Tuning a minibinder against nuclear transport factor 2

The target is nuclear transport factor 2 from Schizosaccharomyces pombe, a protein known for carrying Ran into the nucleus. The binding site spans strands, loops and a little helix, mixing hydrophobic side chains with polar and charged ones.

The target sequence: MADYNALATQFTQFYYQTFDSDRSQLSSLYREESMLSFEGAQLQGTKAIVEKLVSLPFQRVQHRISTLDAQPTGTTGSVIVMVTGELLLDEEQMAQRYSQVFHLVNNNGNYYVLNDLFRLNYG

The starting binder, 78 residues long: MSEEEMMREVRRGIRMLKRAAREIEAAGGRKMSRRFVREHRRKVRRLRRIAAQLPPEDDPVVKVQVKANYLNQLLRRQ

Folding the sequences together gives this model.
Amino acid sequence: MADYNALATQFTQFYYQTFDSDRSQLSSLYREESMLSFEGAQLQGTKAIVEKLVSLPFQRVQHRISTLDAQPTGTTGSVIVMVTGELLLDEEQMAQRYSQVFHLVNNNGNYYVLNDLFRLNYG
Amino acid sequence: MSEEEMMREVRRGIRMLKRAAREIEAAGGRKMSRRFVREHRRKVRRLRRIAAQLPPEDDPVVKVQVKANYLNQLLRRQ
Repeated sequence: MADYNALATQFTQFYYQTFDSDRSQLSSLYREESMLSFEGAQLQGTKAIVEKLVSLPFQRVQHRISTLDAQPTGTTGSVIVMVTGELLLDEEQMAQRYSQVFHLVNNNGNYYVLNDLFRLNYG
Repeated sequence: MSEEEMMREVRRGIRMLKRAAREIEAAGGRKMSRRFVREHRRKVRRLRRIAAQLPPEDDPVVKVQVKANYLNQLLRRQ
């Protein structure tokens, strides 16, 4: 019960620390079967996903988690994570809000992102 | 409109989005005119309609979503 919350929190913090520092380093967290939806764009596979993230139109980024919810997705240790938060991009004076979902799959104690859904919140 | 024409409009639109955001930020809290807000809301809607007809994974299309969202946030606070 509590282990999946701790896992989700630790993974998400690591993911954003890596993303904000050098998002090209995220390749080890995705697999060929992984999918990313980013503002409606559907991408599959480590190369396509990381290329998309690197190409995003900002040099500096900071994720700030506002809320995080997690649930196990079966009996194998897999976890679904829903994050809401803020993005501070470059020199923008106002943060942009976002929502993101991670589906984390356990591979012999190492977790990777099988599904990744990202949306900017308009509101 | 051809895909090439739409992509050209998208790239031009990205420059407009950035410039408009900088103008609002440079105003330092002073409200922009109602005409400015109305015109830029219209430009954002048009640009998003054009971008929606293009492959969403293309880099310029993604840039539109990010930059348009920011400008919309600034315009809403006017």

All structures and outcomes here are computed predictions, plausible but untested by experiment. Each mutant carries one or two swaps in the binder and is compared with the incumbent, the best design so far.

What does Tyr70Lys do in the binder's third helix? It weakens the modelled interaction. Tyrosine rests against target Glu92, Met94 and Gln96 and hydrogen bonds to the backbone of Gln93. Lysine keeps only Glu92, and its new salt bridge there apparently cannot replace the ring's broad coverage.

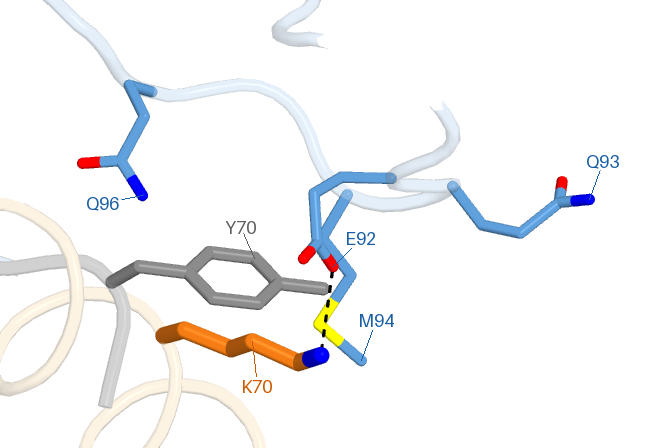
Tyr70Lys beside target Glu92, Gln93, Met94 and Gln96, with the old side chain gray, the new one orange and target residues blue. Only one of the repeated predictions is pictured each time, with dashes for its possible hydrogen bonds; the text counts only contacts that most of the models share.

How does Val66Phe fare, one turn earlier? The modelled interaction gets stronger, and this mutant becomes the incumbent. Valine packs only against target Pro57, whereas phenylalanine also reaches Phe38, Phe58, Leu89 and Leu120, keeping the backbone hydrogen bond to Gln96. The ring probably fills a hydrophobic pocket too deep for valine.

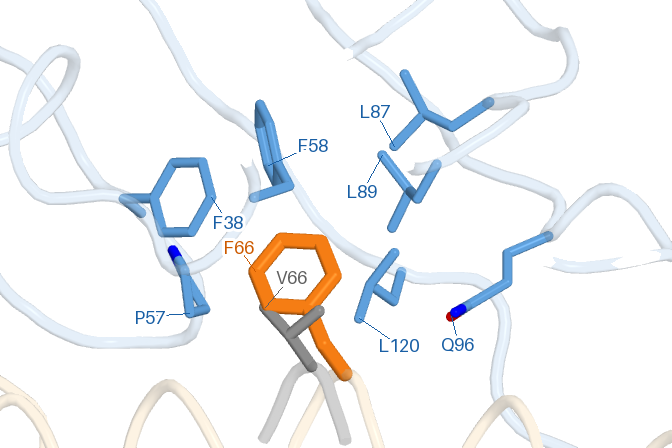
Val66Phe among target Phe38, Pro57, Phe58, Leu89 and Leu120.

What about Val62Ile, another turn back? It strengthens the modelled interaction and is kept. One carbon larger, isoleucine touches target Lys52 as well as Pro57, likely making a snugger fit. This model also gains a salt bridge from binder Asp59 to target Lys52 and a hydrogen bond from binder Arg48 to target Tyr122.

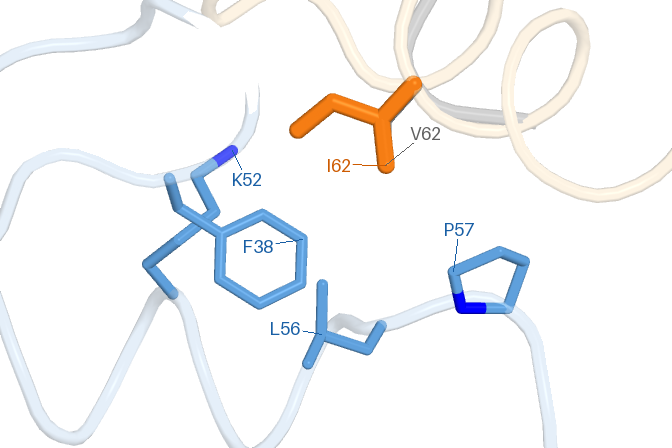
Val62Ile near target Phe38, Lys52, Leu56 and Pro57.

What happens with Asp59Asn + Gln73Ile, toward opposite ends of that helix? The modelled interaction gets weaker. Position 59 trades its salt bridge with target Lys52 for hydrogen bonds to Lys52 and Ser55. Position 73 gives up a hydrogen bond to the backbone of target Ala95 and adds packing against Met94. This pair alone cannot show which swap is responsible.

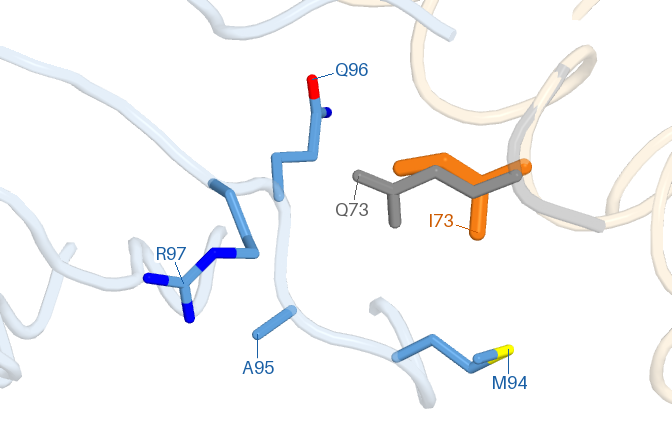
Gln73Ile alongside target Met94, Ala95, Gln96 and Arg97.

Where does Glu25Asn + Pro56Leu lead? To a far weaker modelled interaction. Position 25, in the first helix, still meets target Gln93, and position 56, in a loop, still meets target Gly40 and Ala41. Binder Ile62 loses its contact with target Lys52, but the contacts hardly explain so large a drop. Proline's rigidity may help hold the loop in shape.

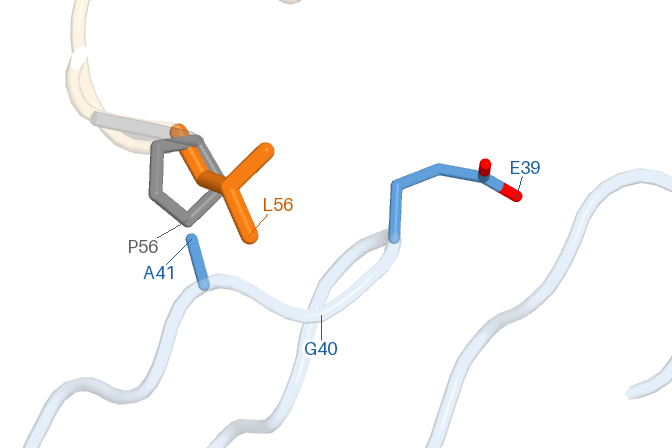
Pro56Leu next to target Glu39, Gly40 and Ala41.

How about Glu57Gln + Ile62Val? The pair weakens the modelled interaction. Binder loop residue 57 loses its backbone hydrogen bond to target Lys52, valine no longer reaches that lysine, and binder Asp59 loses its salt bridge to it. The result fits the earlier preference for isoleucine, though either swap could contribute.

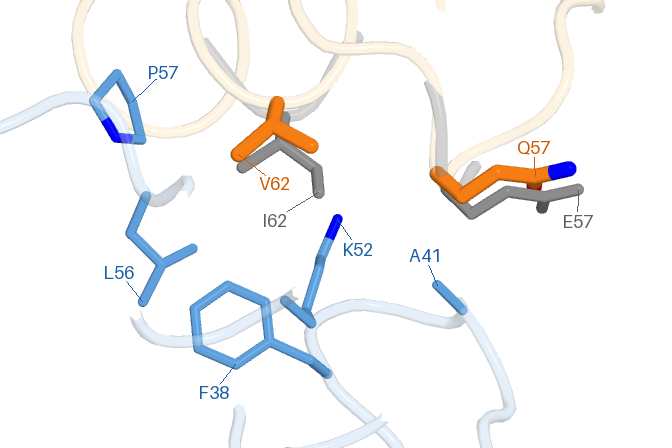
Glu57Gln + Ile62Val with target Phe38, Ala41, Lys52 and Pro57.

What does Asp59Asn do alone? The modelled interaction comes out weaker. Neutral asparagine again hydrogen bonds to target Lys52 and Ser55 in place of the salt bridge. Since the two side chains are nearly the same size, charge is the likely difference, and this swap could account for the earlier loss alongside Gln73Ile.

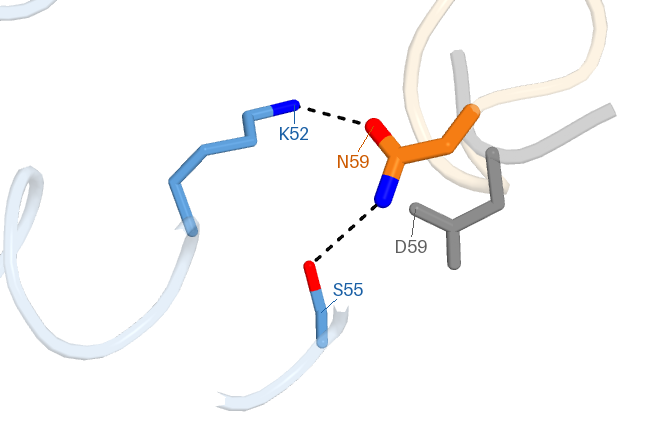
Asp59Asn facing target Lys52 and Ser55.

And the charge reversal Glu25Arg? It leaves the modelled interaction slightly weaker. Arginine lies against target Gln93 as glutamate does. The small cost may arise elsewhere, as binder Tyr70 loses contact with target Gln96 and binder Arg48 loses its hydrogen bond to target Tyr122.

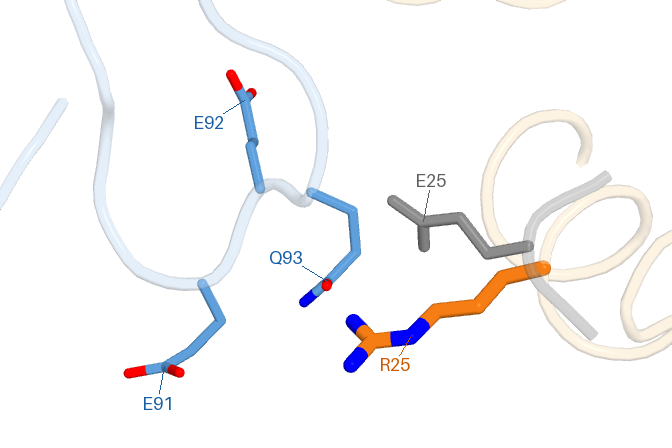
Glu25Arg beside target Glu91, Glu92 and Gln93.

What comes of Asp59His? The modelled interaction becomes far weaker. Histidine touches target Lys52 and hydrogen bonds to it, but forms no salt bridge. Like asparagine, it lacks the negative charge. Its bulk may add a penalty, although the contacts do not explain the steeper fall.

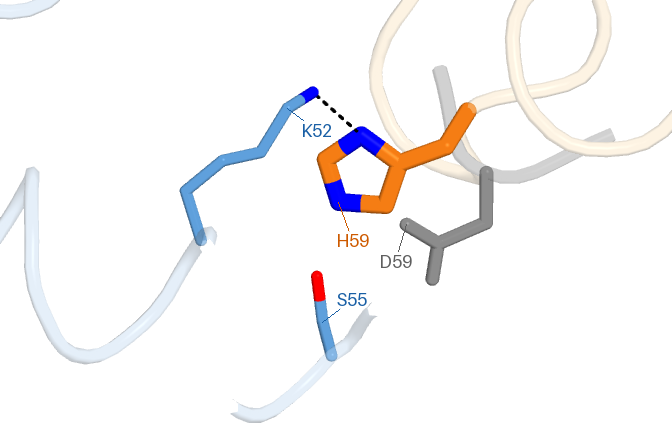
Asp59His facing target Lys52 and Ser55.

How does Gln73Ile + Arg77Gln fare, near the binder's end? The modelled interaction strengthens, and both swaps join the incumbent. Isoleucine again exchanges the hydrogen bond to target Ala95 for contact with Met94, while staying against Gln96. Position 77 touches target Met94 before and after. A hydrophobic neighbor plausibly suits methionine, but neither swap is tested alone, so the credit belongs to the pair.

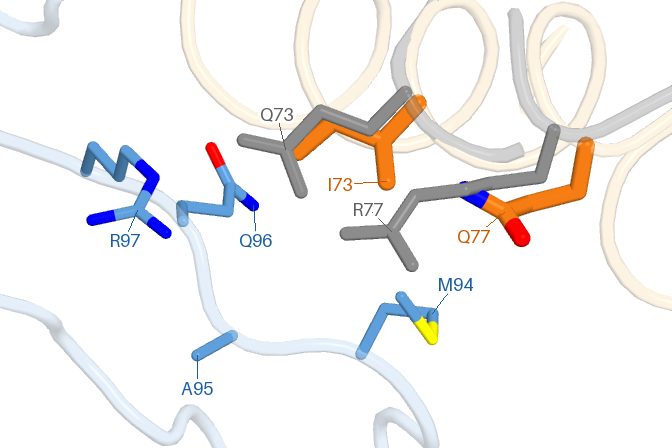
Gln73Ile + Arg77Gln along target Met94, Ala95, Gln96 and Arg97.

What does Lys63Met change? The modelled interaction stays about the same, and the incumbent stands. Both side chains reach from the third helix to target Pro57, suggesting that a long, flexible chain serves here with or without a charge.

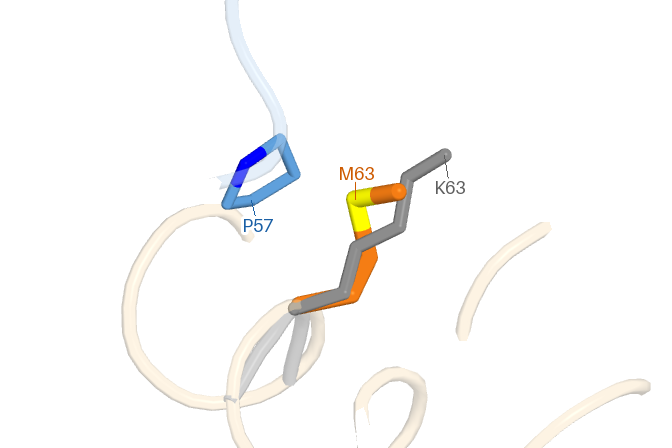
Lys63Met beside target Pro57.

What about Gln65Lys, in the same helix? The modelled interaction gets slightly stronger, and the swap is carried forward. Glutamine touches target Glu39 and hydrogen bonds to Tyr122. Lysine drops that bond but adds a salt bridge to target Glu39 and a hydrogen bond to its backbone. The positive charge of target Arg119 nearby may limit the benefit.

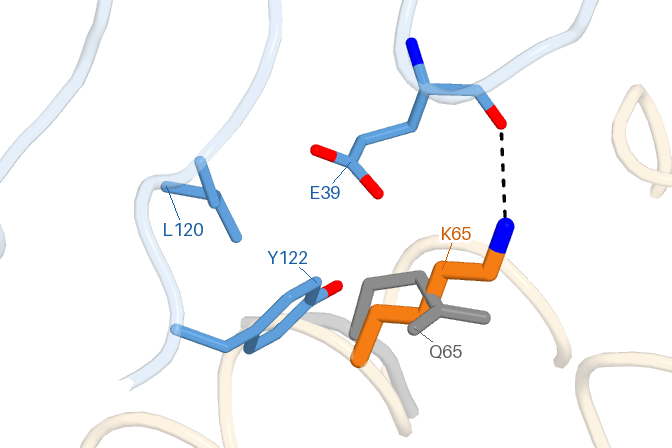
Gln65Lys near target Glu39, Leu120 and Tyr122.

What follows from Glu25Asn + Asn69Ser? A weaker modelled interaction. Position 25 keeps its contact with target Gln93. In the third helix, the shorter serine still hydrogen bonds to target Gln96 and touches Tyr122, but stops packing against Gln96. The salt bridges from binder Asp59 and Lys65 also vanish, as does the backbone hydrogen bond from binder Phe66. The helix may sit differently, though neither swap can be singled out.

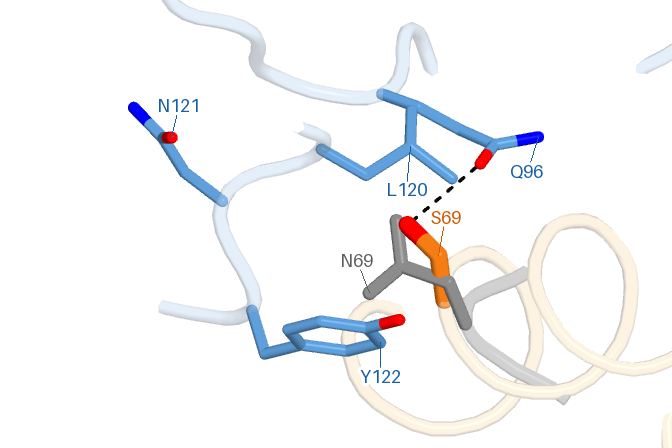
Asn69Ser among target Gln96, Leu120, Asn121 and Tyr122.

How does Phe66Ile + Asn69Met turn out? The modelled interaction is far weaker. Isoleucine retains only target Pro57 out of the ring's many partners. Methionine adds contacts with target Leu120 and Asn121 but forfeits the hydrogen bond to Gln96. Emptying the hydrophobic pocket is a likely cause, consistent with valine's showing at position 66, but methionine may share the blame.

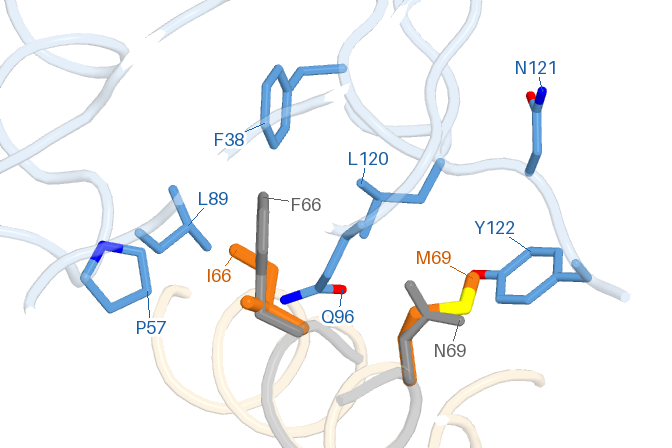
Phe66Ile + Asn69Met with target Phe38, Pro57, Leu89, Gln96, Leu120 and Tyr122.

What does Arg48Ile do in the second helix? The modelled interaction is essentially unchanged, so arginine stays. Arginine leans on target Tyr122, while isoleucine finds no lasting partner on the target. That contact seems to contribute little.

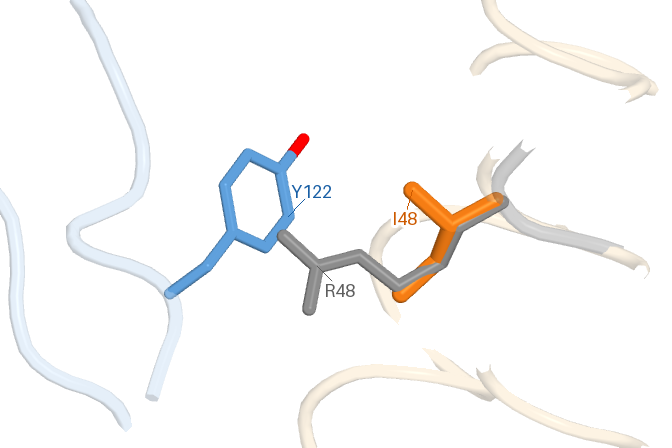
Arg48Ile shown with target Tyr122.

And Glu25Ser? The modelled interaction holds about level, and the swap is not kept. Serine only grazes target Gln93, where glutamate packs against it. A few contacts appear elsewhere, including a backbone hydrogen bond from binder Ala68 to target Tyr122, so the lost packing may be either minor or offset.

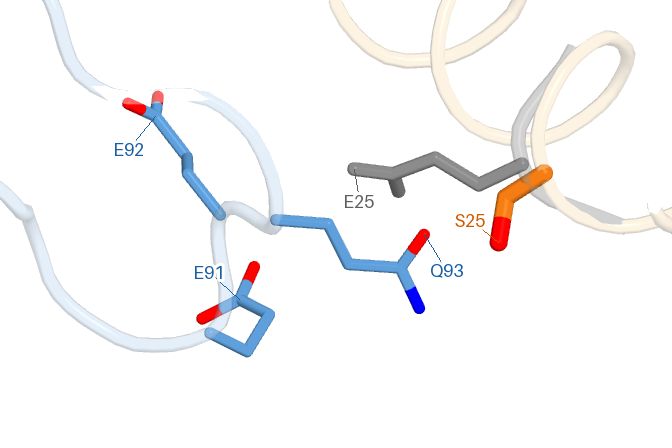
Glu25Ser beside target Glu91, Glu92 and Gln93.

The best design overall carries Val62Ile + Gln65Lys + Val66Phe + Gln73Ile + Arg77Gln, all in the third helix. Its modelled interaction is far stronger than the starting binder's, and its interface is predicted with confidence.

Its sequence: MSEEEMMREVRRGIRMLKRAAREIEAAGGRKMSRRFVREHRRKVRRLRRIAAQLPPEDDPVIKVKFKANYLNILLRQQ

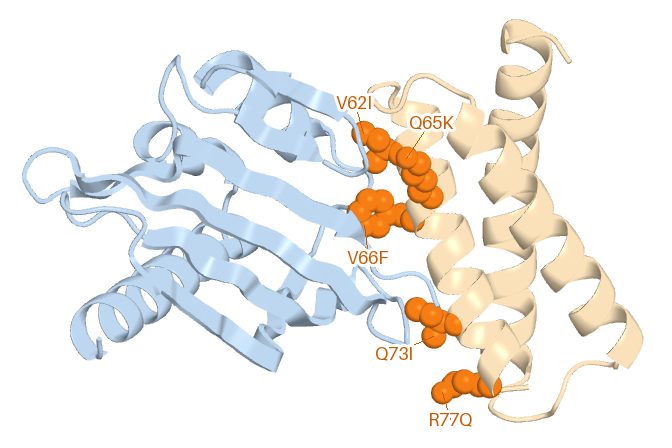
The whole final complex, with the target pale blue, the binder pale orange and side chains that differ from the start as orange spheres.

Against this target, the predictions favor a helix with a hydrophobic center and well-placed charges. Binder position 66 prefers a large aromatic side chain that reaches target Phe38, Phe58, Leu89 and Leu120, supported by isoleucine at 62. Binder Tyr70 and the Ile73 and Gln77 pair cover the target loop around Met94, while binder Asn69 both touches and hydrogen bonds to target Gln96. The favored charges are negative at binder position 59, facing target Lys52, and, more modestly, positive at 65, facing target Glu39.

The predictions argue against smaller aliphatic side chains at binder position 66, valine at 62, lysine at 70, and asparagine or histidine at 59. Binder Pro56, Glu57 and Asn69 look worth keeping, though the evidence comes only from paired swaps. There is more freedom at binder positions 48, 63 and 25, which accept isoleucine, methionine and serine respectively with little predicted change, although arginine at 25 carries a slight cost.